The target was a bacterial HTH HARE-type domain-containing protein.

Target sequence: MENNAQKIAEQIKNLVDELATMSGGVSIKKQKTQKRESASLPKGATGALTLLTEDGFFDAPRDIATIMEKLKEIGRYYPQTSISMNLLNLTKRRIFNRLKDKDTKNWLYVLRK

Starting minibinder: SSRRILMRLFREFRRLLRRVRRRRRRRGEDEDDVEMYMEVLNIIENEPELNLANQIRAFRNLIKSAAEDFPEYAEEFREVLRRLRRL

Predicted complex (target, then binder):
């Protein structure tokens, strides 16, 4: 059993106990499976915004500055241009809504539900 | 120079967006999408760490998107895109 170095190649892919041996031992790496799912998201700013969306970050309206700060907290650094283009695309595809904050006049972005 | 041509194309794109906005105002229509395009253009134009190639690529994508969203001006947006591709 051993050594995750390479085997990790295998093991990590699912990291589940023998308990899960039924669903085929192939799924023992469930924890890794979950991690692997995250790793299969699109790269770059699109993937990062998808992660934030899945975590519920966009369940409340957020302005660009707050979005960029949140990305920095999780170690993701993108030019504002990249974030802005992604927000435009998400809004255009009606995945996000855009709201204007009455007090600050900043645009806020929120997951459309 | 390429940068001079790019700056002229930024001005042309902004002029087109202002025409879209005026049309929306005359018809009492929503202007929020047009304002978003203006904001994104300003970001592309003014981001200090964006090199010329990346500005051109971002601007190209923005123009394509505008041609889709503002079909009454699609040919004019496509002309800006054609001139940009020569860079």
């Amino acid at each position: 059993m051993e050594n995750n170095a390479q085997k990790i190649a295998e093991q990590i892919k699912n990291l589940v106990d023998e308990l899960a041996t039924m669903s085929g031992g192939v799924s023992i790496k469930k924890q890794k499976t979950q991690k692997r799912e995250s790793a299969s998201l699109p790269k770059g700013a699109t993937g990062a915004l998808t992660l934030l969306t899945e975590d519920g970050f966009f369940d409340a309206p957020r302005d660009i500055a707050t979005i960029m700060e949140k990305l920095k907290e999780i170690g993701r650094y993108y030019p504002q241009t990249s974030i802005s283009m992604n927000l435009l695309n998400l809004t255009k595809r009606r995945i996000f809504n855009r709201l204007k904050d009455k007090d600050t006049k900043n645009w806020l972005y929120v997951l459309r539900k | 120079s390429s940068r001079r041509i790019l700056m002229r194309l930024f001005r042309e794109f902004r002029r087109l967006l202002r025409r879209v906005r005026r049309r929306r105002r005359r018809r009492g229509e929503d202007e929020d999408d047009v304002e978003m395009y203006m904001e994104v253009l300003n970001i592309i134009e003014n981001e200090p760490e964006l090199n010329l190639a990346n500005q051109i690529r971002a601007f190209r994508n923005l123009i394509k998107s505008a041609a889709e969203d503002f079909p009454e001006y699609a040919e004019e947006f496509r002309e800006v895109l054609r001139r940009l591709r020569r860079l």

All structures and binding effects described here were computed, not measured.

## Trial 1: E47K

Binder E47, in a loop, lay against target P79 and hydrogen-bonded to T81 and the backbone of Q80 and T81. The predicted effect of E47K on binding was a reduction, so the starting design remained the current lead. No reliable pose emerged, probably because lysine cannot accept hydrogen bonds as a carboxylate does.

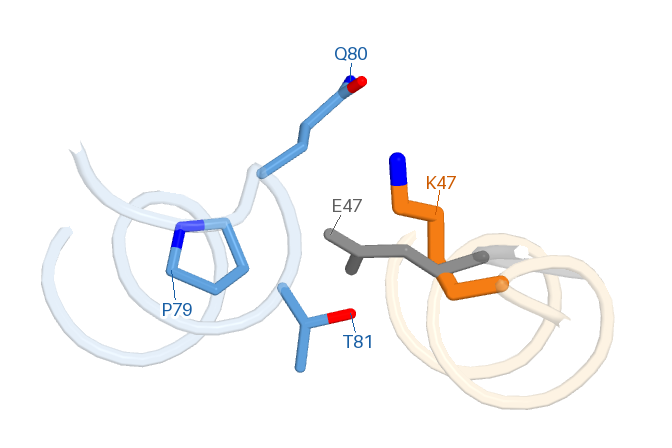
E47K beside target P79, Q80 and T81, with the old side chain gray, the new one orange and target residues blue. Here and below, any dashes link polar atoms that lie close in one sampled model; some don't hold up in repeat predictions, and the text doesn't count them.

## Trial 2: E35Q/E47K

The same loop change was paired with one at binder E35, which grazed target R98 from helix 2. In summary, E35Q/E47K was a large predicted setback. The binder could not be placed reliably; removing an acid near R98 may have compounded the loop's loss.

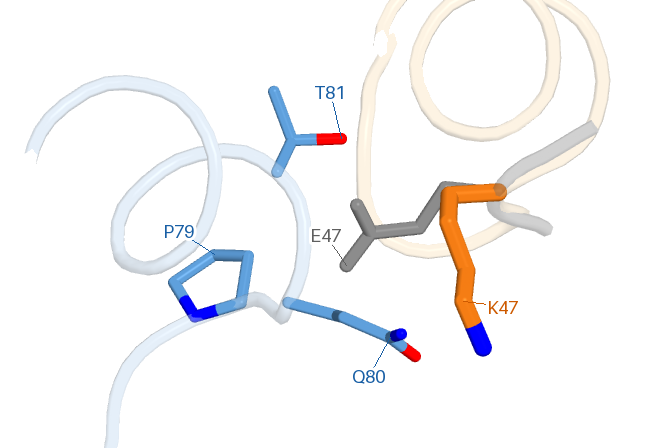
E47K with target P79, Q80 and T81.

## Trial 3: D32A/M36K

On binder helix 2, D32 made a backbone hydrogen bond to target R98, while M36 nestled against L87, L88, R98 and Y109. With D32A/M36K built in, the binder was expected to be a far looser partner. Its pose was uncertain. Lysine beside leucines and an arginine seemed the likelier culprit, though neither change was tested alone.

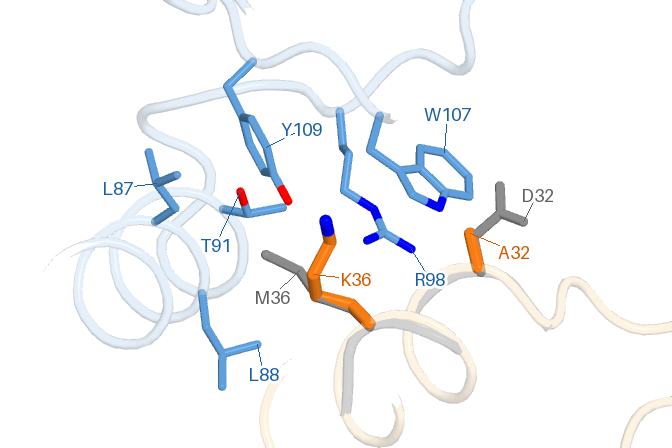
D32A/M36K near target L87, L88, R98 and Y109.

## Trial 4: E39K/E68S

Binder E39 formed a salt bridge with target R98 and a hydrogen bond to W107, and binder E68, on helix 3, paired with target K92. As for E39K/E68S, modelled binding worsened greatly. No convincing complex formed, plausibly because both basic target residues lost acidic partners.

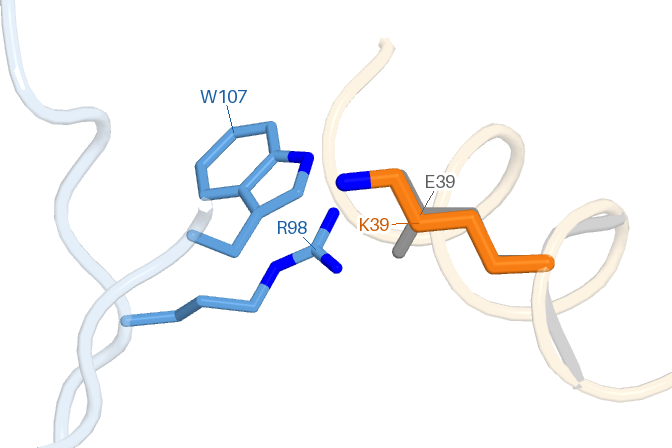
E39K with target R98 and W107.

## Trial 5: E47F/D69E

Binder E47 hydrogen-bonded to target Q80 and T81, and binder D69 rested against target K92. The computed effect of E47F/D69E was a large reduction in binding. The pose was unresolved. Phenylalanine's inability to make the loop's hydrogen bonds was a likely cause, though D69E may have contributed.

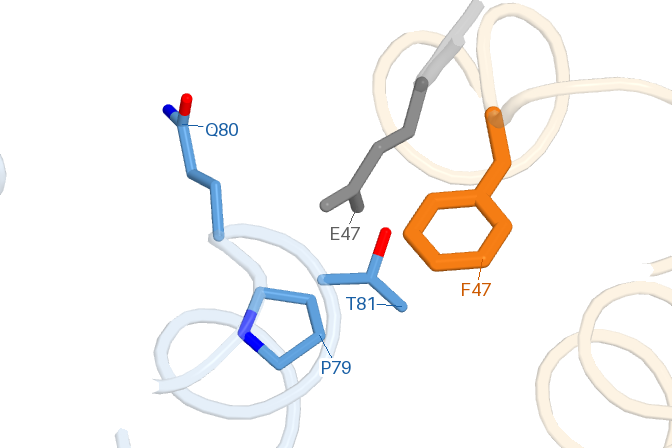
E47F with target P79, Q80 and T81.

## Trial 6: E39I

Here binder E39, the helix 2 partner of target R98 and W107, was changed alone. E39I amounted to a large predicted setback, with no dependable pose. Losing these polar contacts apparently did harm even without a charge reversal.

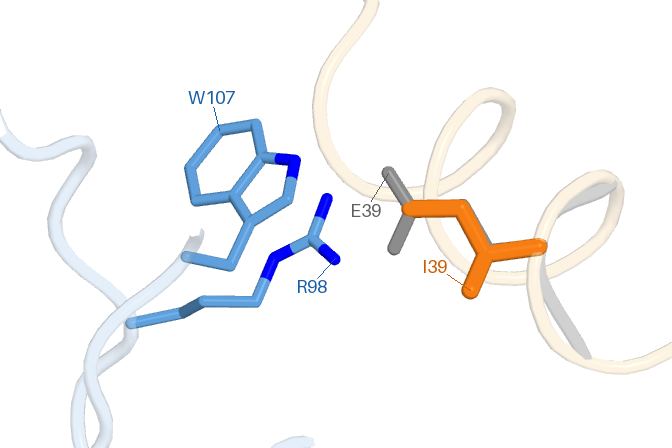
E39I with target R98 and W107.

## Trial 7: M36Q

Binder M36 sat against target L87, L88, R98 and Y109. Given M36Q, the target was predicted to find the binder a far tighter partner, and this became the current lead. Q36 contacted target L88, T91 and R98. Glutamine has a similar reach to methionine, and its neutral, polar tip probably suited this partly polar patch.

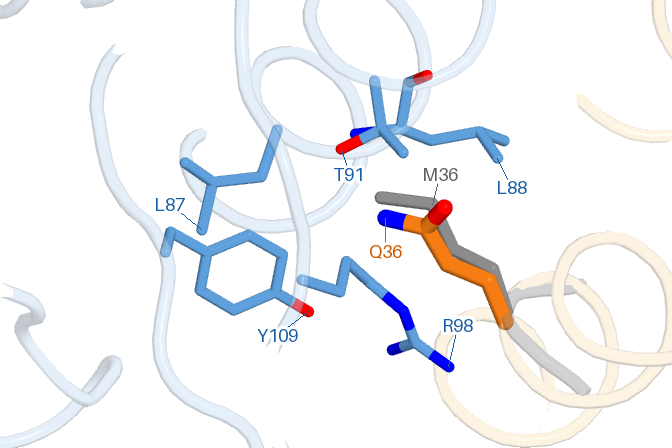
M36Q among target L87, L88, T91, R98 and Y109.

## Trial 8: Y37H/I43V

Along binder helix 2, Y37 leaned on target L88, and I43 on target Q80 and T81. With Y37H/I43V, predicted binding improved, and both changes were carried forward. The smaller side chains kept those partners, while the pose shifted and binder I5 met target L15, E18 and L19. Less bulk may have allowed better seating, but neither change could be credited alone.

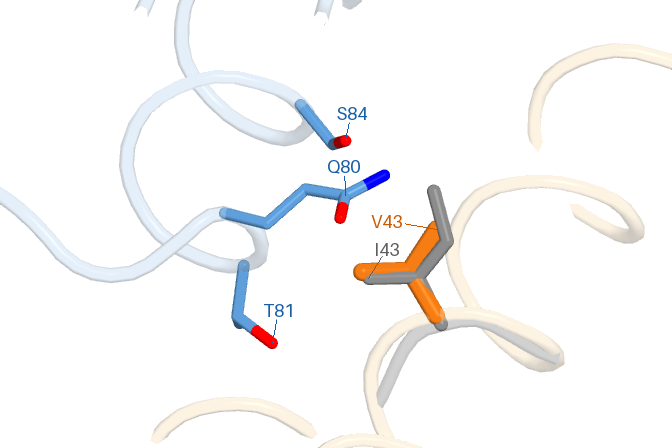
I43V with target Q80, T81 and S84.

## Trial 9: I5L/R19E

On binder helix 1, I5 touched target L15, E18, L19 and M22, and R19 touched target N4 and I8. Judged against the current lead, the predicted effect of I5L/R19E was neutral, and the pair was not kept. The pose moved, neither new residue held a steady contact, and binder R8 and L9 lost contacts too, suggesting that helix 1 contributed little.

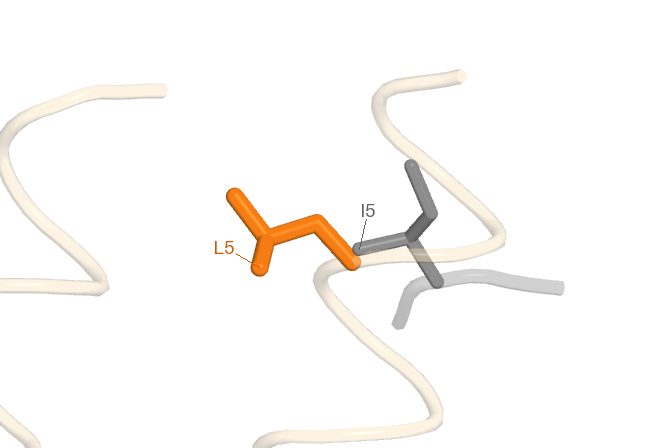
I5L, with no target residue close enough to draw.

## Trial 10: D69S/Y73L

Binder D69 now formed a salt bridge with target K92, and binder loop residue Y73 touched target E2 and A5. Overall, D69S/Y73L was computed to be neutral and was set aside. S69 only brushed K92, and L73 retained A5. Contacts gained elsewhere, such as binder V80 with target K13, may have offset the losses.

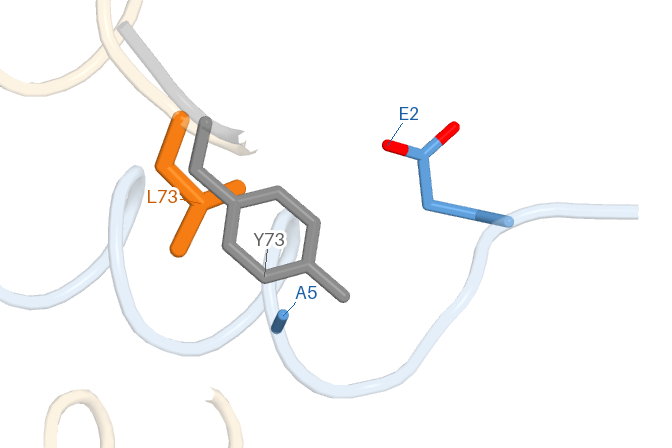
Y73L with target E2 and A5.

## Trial 11: V43L

Binder V43 fitted against target Q80 and T81. Carrying V43L, the binder was expected to be a looser partner. L43 touched only Q80, and binder E47 lost its contacts with target P79 and Q80, including a backbone hydrogen bond. The longer side chain probably displaced the neighbouring loop.

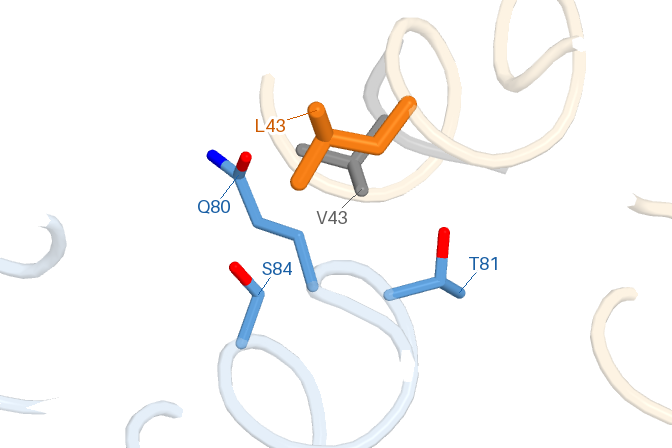
V43L with target Q80, T81 and S84.

## Trial 12: L62R

Binder L62, on helix 3, lay against target M85. Under L62R, modelled binding worsened sharply, leaving no trustworthy pose. A charged side chain was presumably costly at this hydrophobic contact.

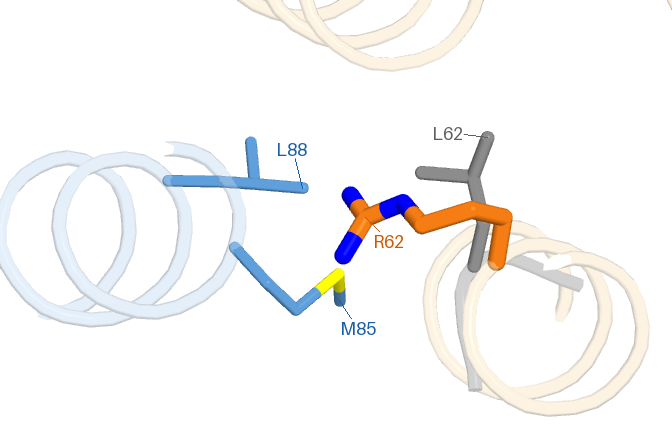
L62R with target M85 and L88.

## Trial 13: R19T/Q36E

Binder R19 touched target N4 and I8, and binder Q36 met target L88, T91 and R98. The predicted effect of R19T/Q36E was a large reduction in binding. The pose shifted, T19 had no stable partner, and binder I5 lost contacts. Yet E36 gained a salt bridge to R98 and a hydrogen bond to the L88 backbone. Since helix 1 contacts had seemed dispensable, the contacts did not readily explain the result.

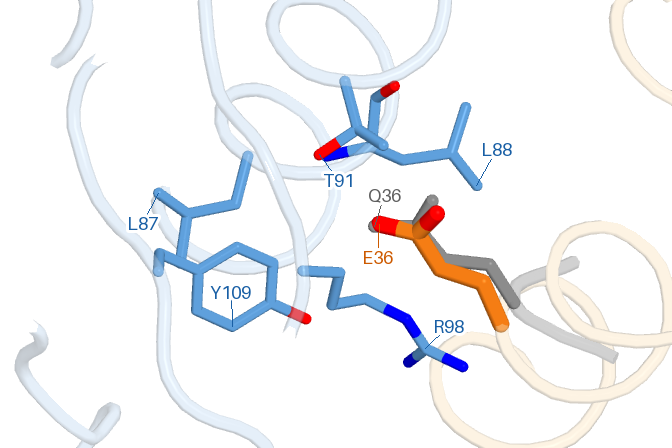
Q36E with target L88, T91 and R98.

## Trial 14: Q36N

This time binder Q36, against target L88, T91 and R98, was changed alone. Q36N came out as a predicted setback. N36 kept L88 and R98 but missed T91, suggesting that asparagine, one methylene shorter, lacked the reach.

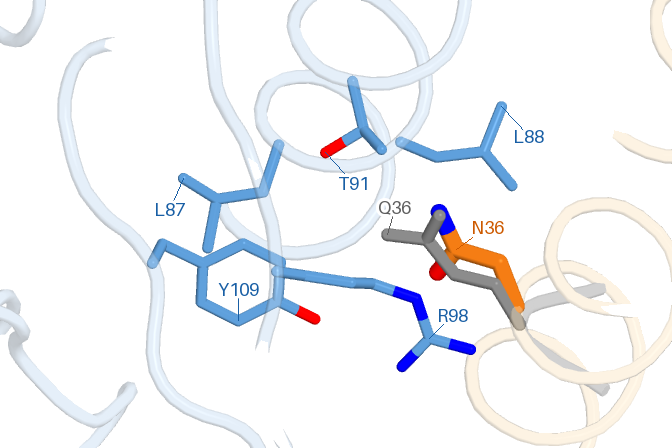
Q36N with target L88, T91 and R98.

## Trial 15: F13R/R60M

Binder F13, on helix 1, skimmed target I12, while binder R60, on helix 3, sat near the like-charged target K32. With F13R/R60M, the target was predicted to find the binder a far looser partner. No clear pose emerged, which those marginal contacts did not explain; replacing F13 with a charge might have disturbed the binder's fold.

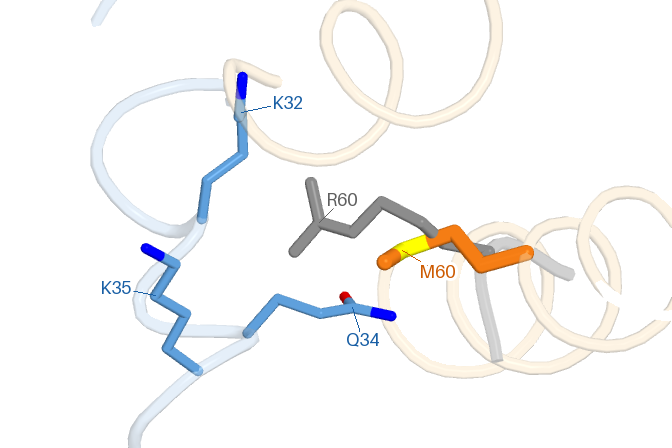
R60M with target K32, Q34 and K35.

## Trial 16: E47D/L84A

Binder E47 touched target P79 and hydrogen-bonded to Q80 and T81, while binder L84, on helix 4, touched target V16. With E47D/L84A, computed binding improved, making this the current lead. D47 bonded to target T81 and its backbone, A84 had no lasting contact, and binder I5 lost contacts. In the shifted pose, binder E49 and L50 reached target P79. The shorter acid may have drawn the loop closer, though the two changes were not separated.

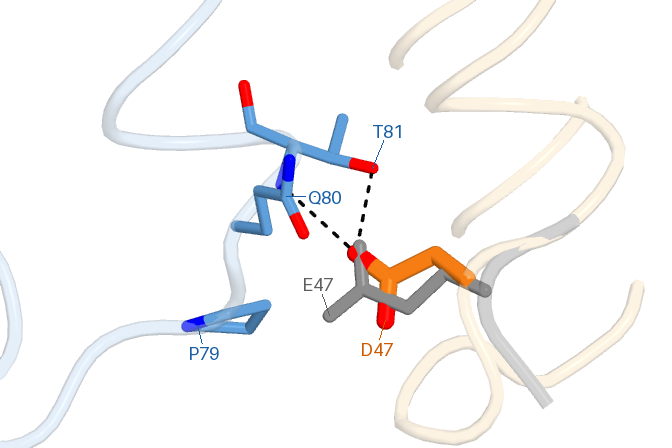
E47D with target P79, Q80 and T81.

## Trial 17: E49Q

Binder loop residue E49 rested on target P79. In sum, E49Q was predicted to be neutral and was not adopted. Q49 still touched P79, so that contact apparently needed no charge, although binder Q36 and D69 lost packing against target T91 and K92, respectively.

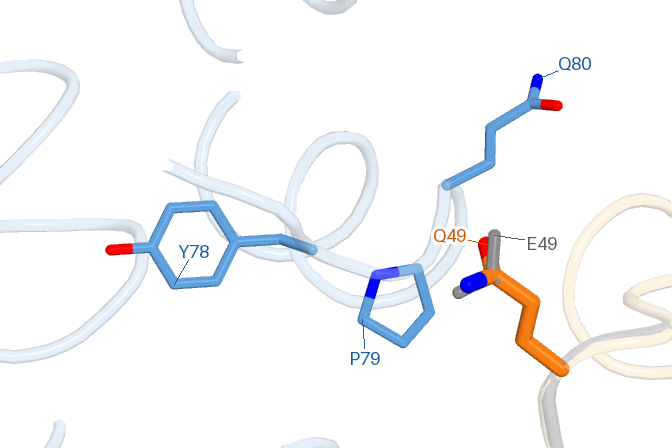
E49Q with target Y78, P79 and Q80.

## The final design

The best design, from trial 16, carried M36Q/Y37H/I43V/E47D/L84A. It was predicted to bind far better than the start, with a confidently modelled interface.

Final sequence: SSRRILMRLFREFRRLLRRVRRRRRRRGEDEDDVEQHMEVLNVIENDPELNLANQIRAFRNLIKSAAEDFPEYAEEFREVLRRARRL

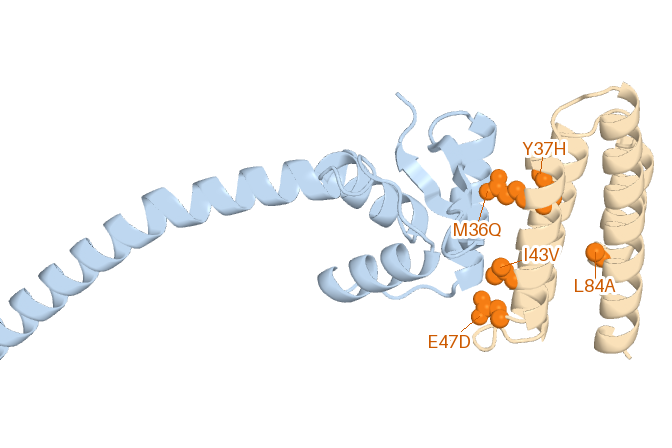
The final complex, with the target pale blue, the binder pale orange and side chains differing from the start as orange spheres.

## What this target wants

The predictions favored an interface carried by binder helix 2, the following loop and helix 3. They favored acids at binder position 39, facing target R98 and W107, and at 47, facing target T81. At binder 36, neutral glutamine, long enough to reach target T91, did best. Compact valine at 43 and hydrophobic leucine at 62 were also preferred.

Binder H37, V40 and L50 supplied further packing, and binder D32, S65, E68 and D69 engaged target R98 or K92, though none was tested alone. Contacts from helix 1 appeared optional.

The predictions argued against losing the acids at 39 or 47, putting leucine at 43 or arginine at 62, and shortening the amide at 36. Charge at 36 also looked unfavorable, although it was tried only alongside other changes.